# Shaping a minibinder against a PIN family toxin

The target was a putative toxin-antitoxin system toxin component of the PIN family, from Candidatus Uhrbacteria.

Target sequence: MITAVIDTNVLIDATADLSGYAHQVIALVVEGNVKAVASRRIEDEYRALIAKAADKRARQELDEFFDMVARVRTHERAEARSKDREDQKFLDCASTAGADFIITNDHHLLDLGASGTTKIITPEEFISLSHAAQDPEGKSAWASWVKEIFGK

Starting binder sequence: MASRRRRRRERRERRRKRERLMKELEERFKEALKLYKEGKLSDEEFEKLQREMNFEVQLIMYLMAMD

Backbone model:
């Protein structure tokens, strides 16, 4: 399963715009299509955001997301370093968990492009891959992949 | 800044991870196909699973293209 670290700013954006790409990312996690991981420091930020949510619907959505998050114990530091010290927890968590993605809108993280085996990506770019799977070219690629797996 | 040896090791590690992800996906698809043939998944459920797995393939291919 694809594993991602979700920057707290994505949760903020998701509650502010229910039609946005950030909200679609959160929906994928709630549906179980993407595995979200977080360290204790990241979970503490999520809890603080949930506690501040004035809108009952936003709080409920954030609670559903939080219930899906898998805790990791940070024991490895990423070699990549963000210019924003508050971002380092996302890099270290991703390194520890071996996450495939960090999903963020933060320019300091995005400027890194990657950290070890982890790709740093926007919600829009991440969701574009879901849309690509639905168009005719994506369906044709899927059929080709199935054919290769079965060798026939 | 990564050294030449570190970058080579990281590239190999990424490839192994992506190969593992692809293999796990193949196993999940084979199981889903078995359930569908046994009548334990509806046409709609199986189509949904295929769309979700195709999204996962797109993500894995995106990660592979980074190298």
């Amino acid at each position: 399963m694809i594993t991602a670290v979700i920057d707290t700013n994505v949760l903020i954006d998701a509650t502010a715009d229910l039609s946005g790409y950030a909200h679609q990312v959160i929906a994928l996690v709630v549906e179980g299509n993407v595995k979200a991981v977080a360290s204790r420091r990241i979970e503490d930020e999520y809890r603080a955001l949930i506690a501040k949510a004035a809108d009952k619907r936003a709080r409920q959505e954030l609670d559903e997301f939080f219930d899906m998050v898998a805790r990791v114990r940070t024991h490895e530091r990423a070699e990549a370093r963000s210019k924003d010290r508050e971002d380092q927890k996302f890099l270290d968590c991703a390194s520890t968990a071996g996450a495939d993605f960090i999903i963020t809108n933060d320019h300091h993280l995005l400027d890194l492009g990657a950290s070890g085996t982890t790709k740093i990506i926007t919600p829009e770019e991440f969701i574009s891959l879901s849309h690509a799977a639905q168009d005719p070219e994506g369906k044709s690629a899927w059929a080709s992949w199935v054919k290769e797996i079965f060798g026939k | 800044m990564a050294s030449r040896r570190r970058r080579r090791r990281e590239r190999r590690e990424r490839r192994r991870k992506r190969e593992r992800l692809m293999k796990e996906l193949e196993e999940r698809f084979k199981e889903a196909l078995k359930l569908y043939k046994e009548g334990k998944l509806s046409d709609e459920e199986f189509e949904k699973l295929q769309r979700e797995m195709n999204f996962e393939v797109q993500l894995i291919m995106y990660l592979m293209a980074m190298d």

All structures and binding effects described here were predicted by computation, and none was measured in an experiment.

## The central hydrophobic patch and its borders

Round 1 made the substitutions E26→L in the binder's first helix and L59→S in its second. Predicted affinity was far lower than for the starting design, which remained the current lead. The variant could not be placed on the target with confidence. Binder E26 had rested against target I149, while L59 had sat among target I2, F101, F126 and L129. A small, polar serine would probably fill that hydrophobic patch poorly, although its effect was not isolated.

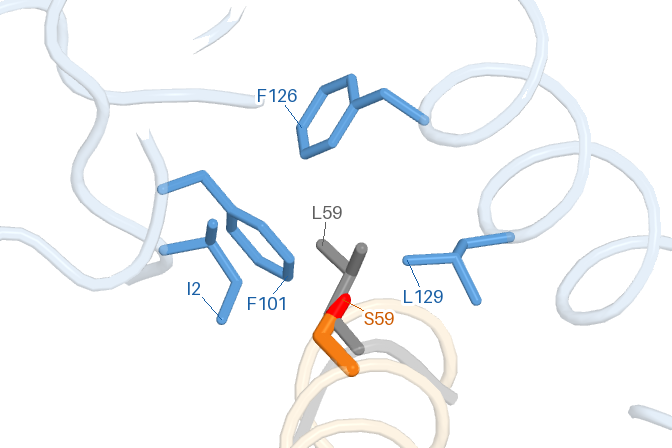
The L59→S site, with the old side chain in gray, the new one in orange, and target I2, F101, F126 and L129 in blue. Only one of the repeated predictions is pictured each time, with dashes for its possible hydrogen bonds; the text goes by what most predictions agree on, which may be fewer bonds.

Round 2 paired L21→V in the first helix with R51→K in the second. The variant underperformed badly in silico and was dropped. Binder L21 had only grazed target M1, I2 and D100, and R51 had leaned on target Q134. No reliable bound arrangement emerged, and these modest contacts did not explain why two conservative changes cost so much.

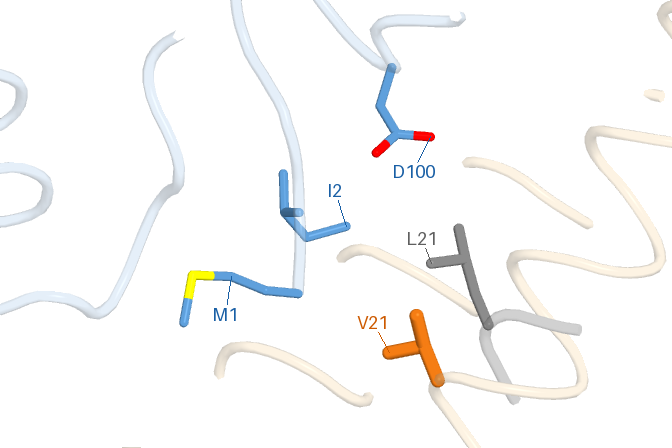
L21→V beside target M1, I2 and D100.

Round 3 tried R6→N in the first helix and M53→F in the second. The predicted effect was negative, so neither was kept. Binder R6 had formed a salt bridge with target E79, whereas the shorter, neutral asparagine found no lasting partner. Binder M53 had packed against target W142, which phenylalanine only brushed. Either loss could have contributed.

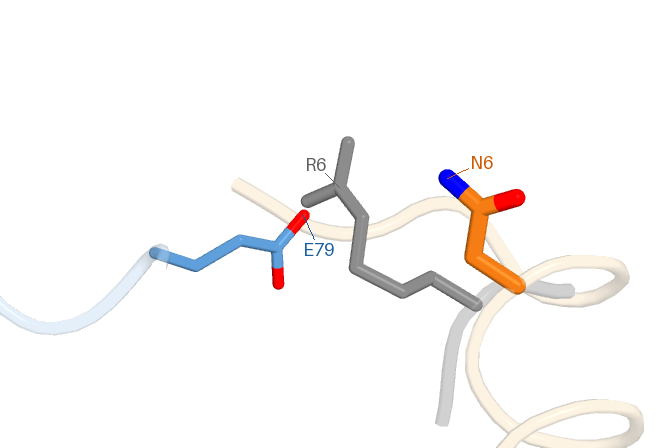
R6→N near target E79.

In round 4, E10→T in the first helix accompanied L59→Y. The pair was predicted to destabilize the complex severely and was discarded. Threonine removed a negative charge near target E79, but no dependable model of the complex resulted. Both serine and tyrosine at binder position 59 had now appeared in large setbacks, suggesting that the patch preferred a medium-sized, fully nonpolar side chain.

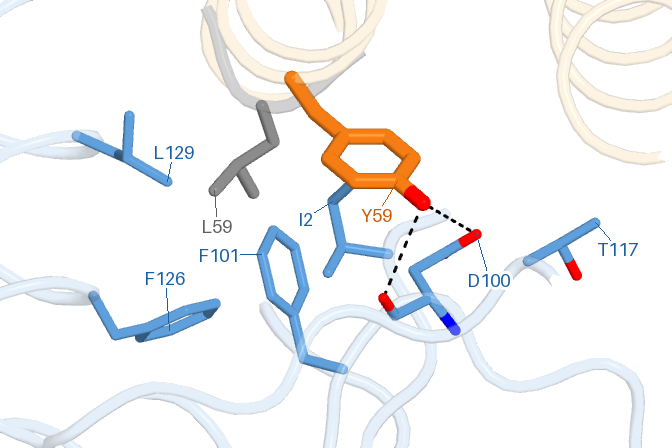
L59→Y among target I2, F101, F126 and L129.

## Around the target's W142 and A133

Round 5 introduced E52→Q and N54→M, both in the second helix. The variant outperformed the starting design in silico by a wide margin and became the current lead. Binder N54 had hydrogen-bonded to the backbone of target A133 and G138. Methionine gave up those bonds, kept the packing against target A133 and W142, and also reached K139. A flexible, nonpolar side chain may have suited the tryptophan's surroundings better than an amide, which is costly to withdraw from water. Binder Q52 touched target N33 more lightly than glutamate had, but it also removed a charge, so the credit could not be divided.

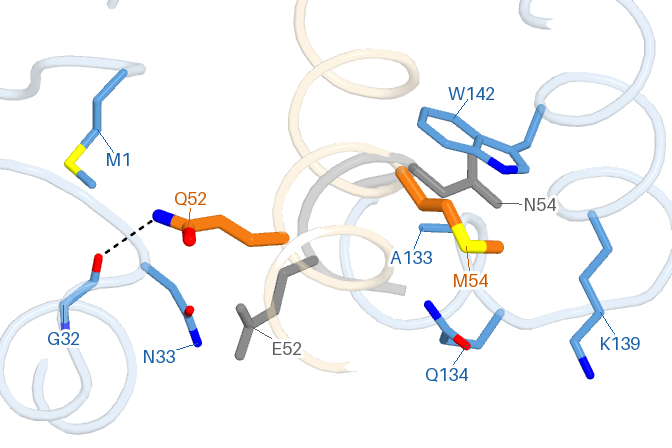
N54→M and E52→Q with target N33, A133, K139 and W142.

Round 6 added E10→Q and, in the second helix, V57→F. Predicted affinity was higher, and both substitutions joined the current lead. Binder E10 had been close to the similarly charged target E79, and glutamine replaced that likely repulsion with a hydrogen bond. Binder V57 had touched target W142 and W145, and the larger phenylalanine kept both while reaching A141. Each change offered a plausible benefit, one electrostatic and the other through fuller packing.

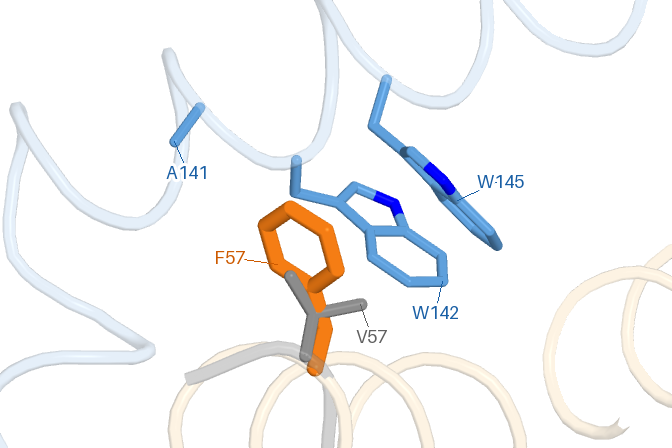
V57→F against target A141, W142 and W145.

Round 7 combined R18→M in the first helix with Q58→T in the second. The predicted effect was roughly neutral, and the current lead was retained. Methionine lost the arginine's hydrogen bond to the backbone of target T117. Threonine kept contact with target A133 but no longer reached L129 or A132. New packing elsewhere, including binder Q10 against target G116, may have compensated.

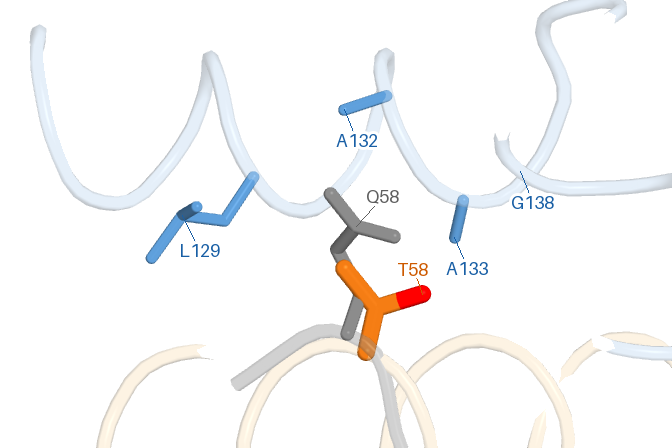
Q58→T near target L129, A132 and A133.

## The target's strands and C-terminal helix

Round 8 tested K30→M in the first helix and L63→E in the second. The result was far inferior by the score and was set aside. Binder L63 had packed against F101 and K119 on the target's strands, but glutamate retained only K119. Placing a carboxylate near an aromatic surface and the acidic target D100 was probably unfavorable. Binder M30 also lost the lysine's contact with target F150 and its hydrogen bond to the I149 backbone, so both sites were suspect.

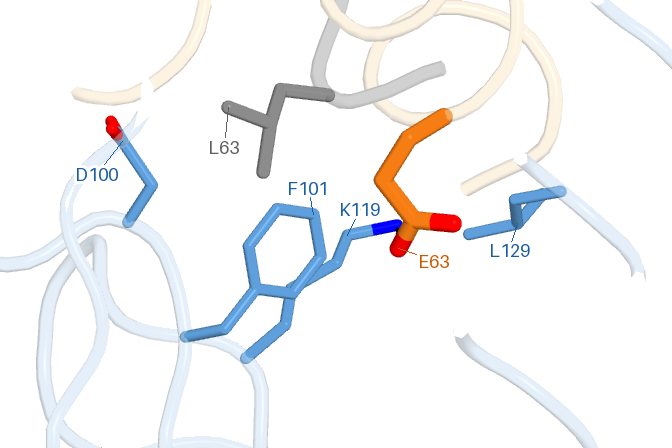
L63→E beside target D100, F101 and K119.

Round 9 made two substitutions in the first helix, E26→L and F29→Q. Predicted affinity was lower, and the current lead stood. Leucine added target F150 to the glutamate's contacts with W145 and I149. Glutamine still touched target W142 and F150 but lost V146, and the neighboring binder K30 let go of target I149. Replacing an aromatic ring with an amide on this nonpolar face may have outweighed any benefit from leucine.

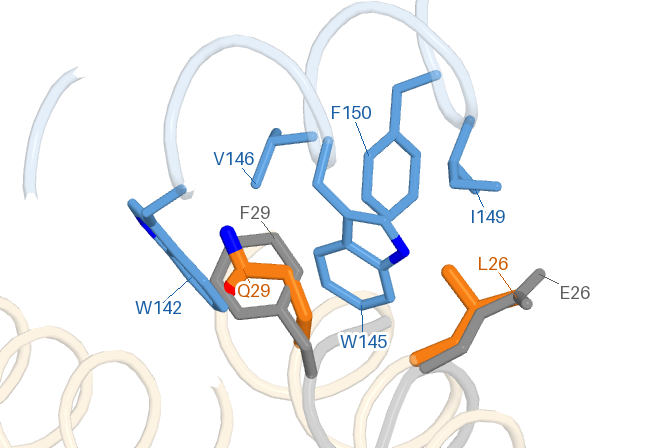
F29→Q and E26→L along target W142, W145, V146, I149 and F150.

## Along the binder's second helix

Round 10 restored two starting residues through Q52→E and F57→V. The predicted effect was strongly negative, and neither reversal was kept. In the current lead, binder Q52 hydrogen-bonded to target N33, which glutamate scarcely touched. Valine stayed against target W142 and W145 but lost A141. The result supported keeping Q52 and F57 as a pair, without showing which mattered more.

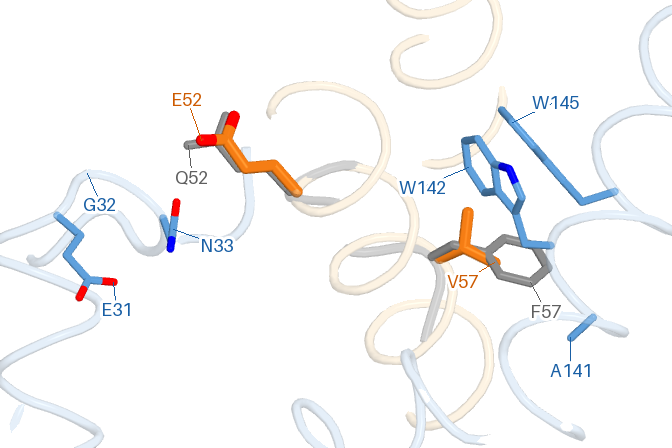
F57→V and Q52→E with target N33, A141, W142 and W145.

Round 11 brought F55→L and Y62→F. Predicted affinity was essentially unchanged, so the current lead stayed. Binder F55 had contacted target L28, F126, L129 and S130, of which leucine kept only S130. Binder F62 lost the tyrosine's hydrogen bond to target E125, but its ring still lay against F101, K119, I121 and L129. The hydroxyl and the larger side chain at position 55 thus seemed dispensable, although a new hydrogen bond from binder E56 to the backbone of target M1 may have masked a cost.

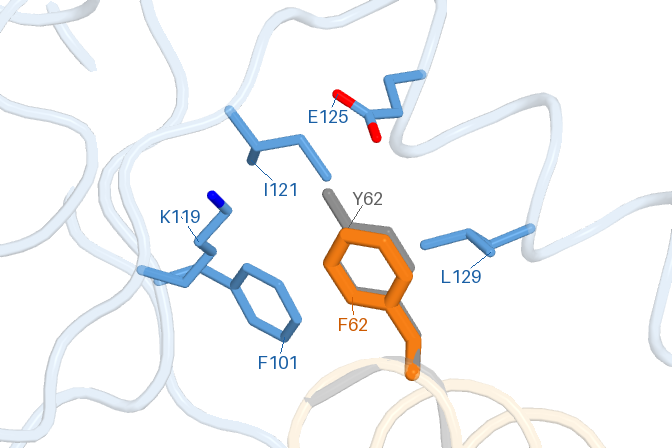
Y62→F among target F101, K119, I121, E125 and L129.

Round 12 applied the reversals M54→N and F57→V. This variant greatly underperformed the current lead in silico and was rejected. Asparagine regained its hydrogen bonds to the backbone of target A133 and G138 but did not reach K139, and valine again lost target A141. Nonpolar bulk around target W142 appeared to be worth more than the recovered polar bonds.

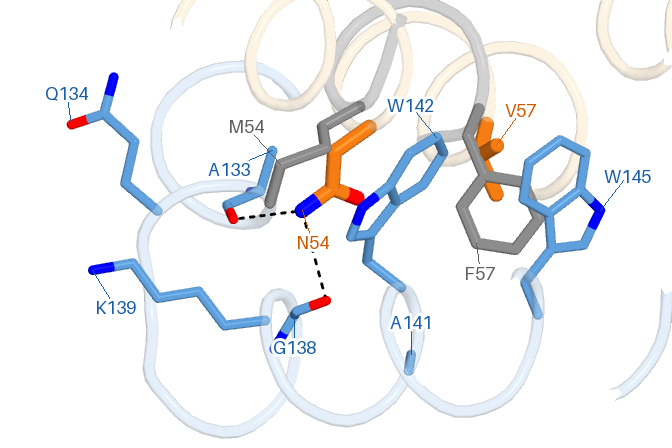
M54→N and F57→V near target A133, G138, K139, A141 and W142.

Round 13 coupled M54→K with F55→L. The pair was predicted to destabilize the complex and was not adopted. Lysine kept contact with target W142 but lost K139, while leucine again touched only target S130. Because F55→L had been tolerated in round 11, albeit with another partner, lysine was the likelier cause. Like asparagine, it put a polar group where methionine seemed preferable, and its charge may have been unwelcome near target K139.

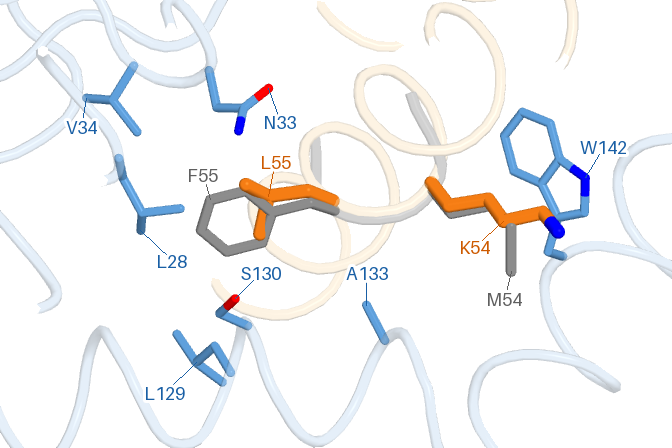
F55→L and M54→K with target L28, L129, S130 and W142.

Round 14 examined M53→I and E56→M. Predicted affinity was much lower, leaving the current lead in place. Isoleucine kept target W142 and added W145, while binder position 56 switched from target I2 to N33. Farther away, the first helix gained contacts with target M1 but lost its polar links to E79 and G116. The local contacts alone did not explain the drop, and the distant changes suggested that the binder had shifted.

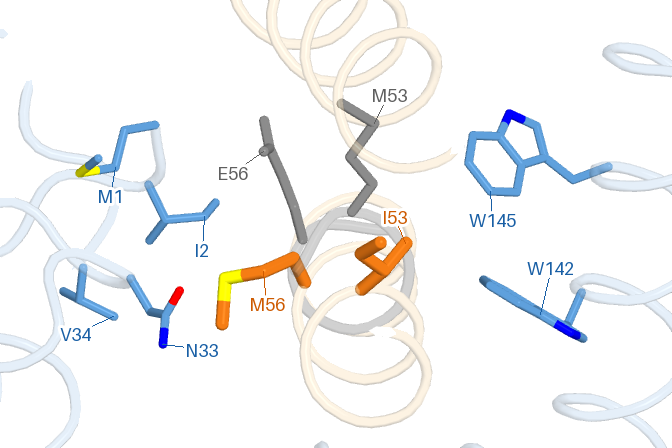
E56→M and M53→I with target I2, N33, W142 and W145.

## Along the binder's first helix

Round 15 made the substitutions R18→M and F29→M. By the score the variant was greatly inferior, and it went no further. Binder M18 traded the hydrogen bond to target T117 for packing against I2. Binder M29 kept target W142 and F150 but exchanged V146 for W145, and polar links to target E79 and G116 also disappeared. Since R18→M had been part of a neutral pair in round 7, suspicion fell mainly on losing the F29 ring, consistent with round 9.

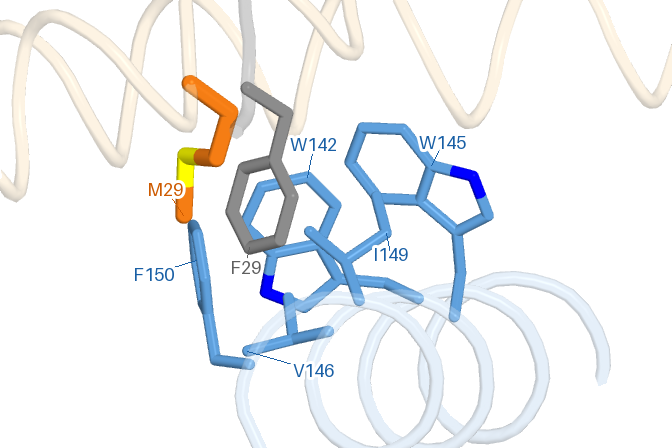
F29→M against target W142, W145, V146 and F150.

Round 16 tried M22→S with R28→T. The variant performed about as well as the current lead in silico and did not replace it. Binder M22 had packed against target W145, which serine only skimmed. Binder R28 had been in faint contact with target M1, and threonine had no steady partner. Both positions seemed tolerant, perhaps because other binder residues also covered target W145.

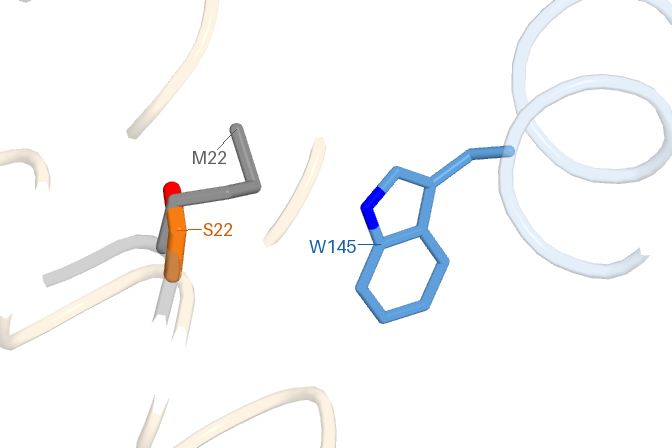
M22→S beside target W145.

## The interface as a whole

The best design overall came from round 6. It carried E10→Q, E52→Q, N54→M and V57→F, and its predicted affinity was far higher than that of the starting design.

Final binder sequence: MASRRRRRRQRRERRRKRERLMKELEERFKEALKLYKEGKLSDEEFEKLQRQMMFEFQLIMYLMAMD

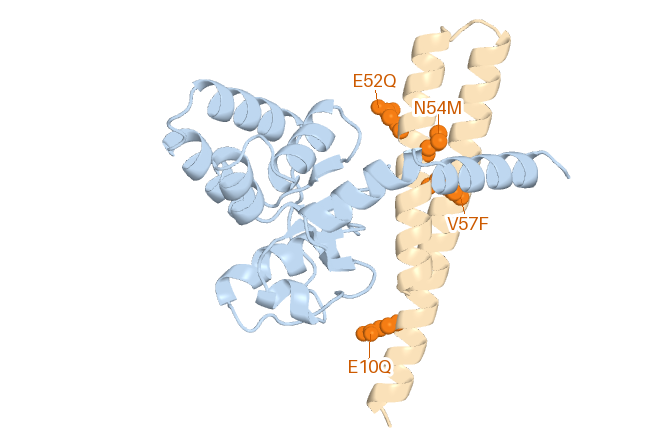
The whole final complex, with the target in pale blue, the binder in pale orange, and side chains that differ from the start as orange spheres.

The predictions favored nonpolar coverage of two target surfaces, though paired substitutions made each positional preference an inference. On the target helix bearing W142, W145 and F150, they favored phenylalanine at binder positions 29 and 57 and methionine at 53 and 54. On the patch around target F101, they favored leucine at binder positions 59 and 63, beside an aromatic ring at 62 whose hydroxyl appeared optional.

At the margins, the preferred binder had neutral hydrogen-bonding glutamines at 10 and 52, facing target E79 and N33. It also retained E56, along with salt bridges from binder R9 and K17 to target E79 and D100, respectively. Binder positions 18, 22, 28, 55 and 58 each tolerated a change in at least one pairing.

The predictions argued against small polar or bulky aromatic residues at binder position 59, an acid at 63, polar or charged residues at 54, and removal of the rings at 29 or 57.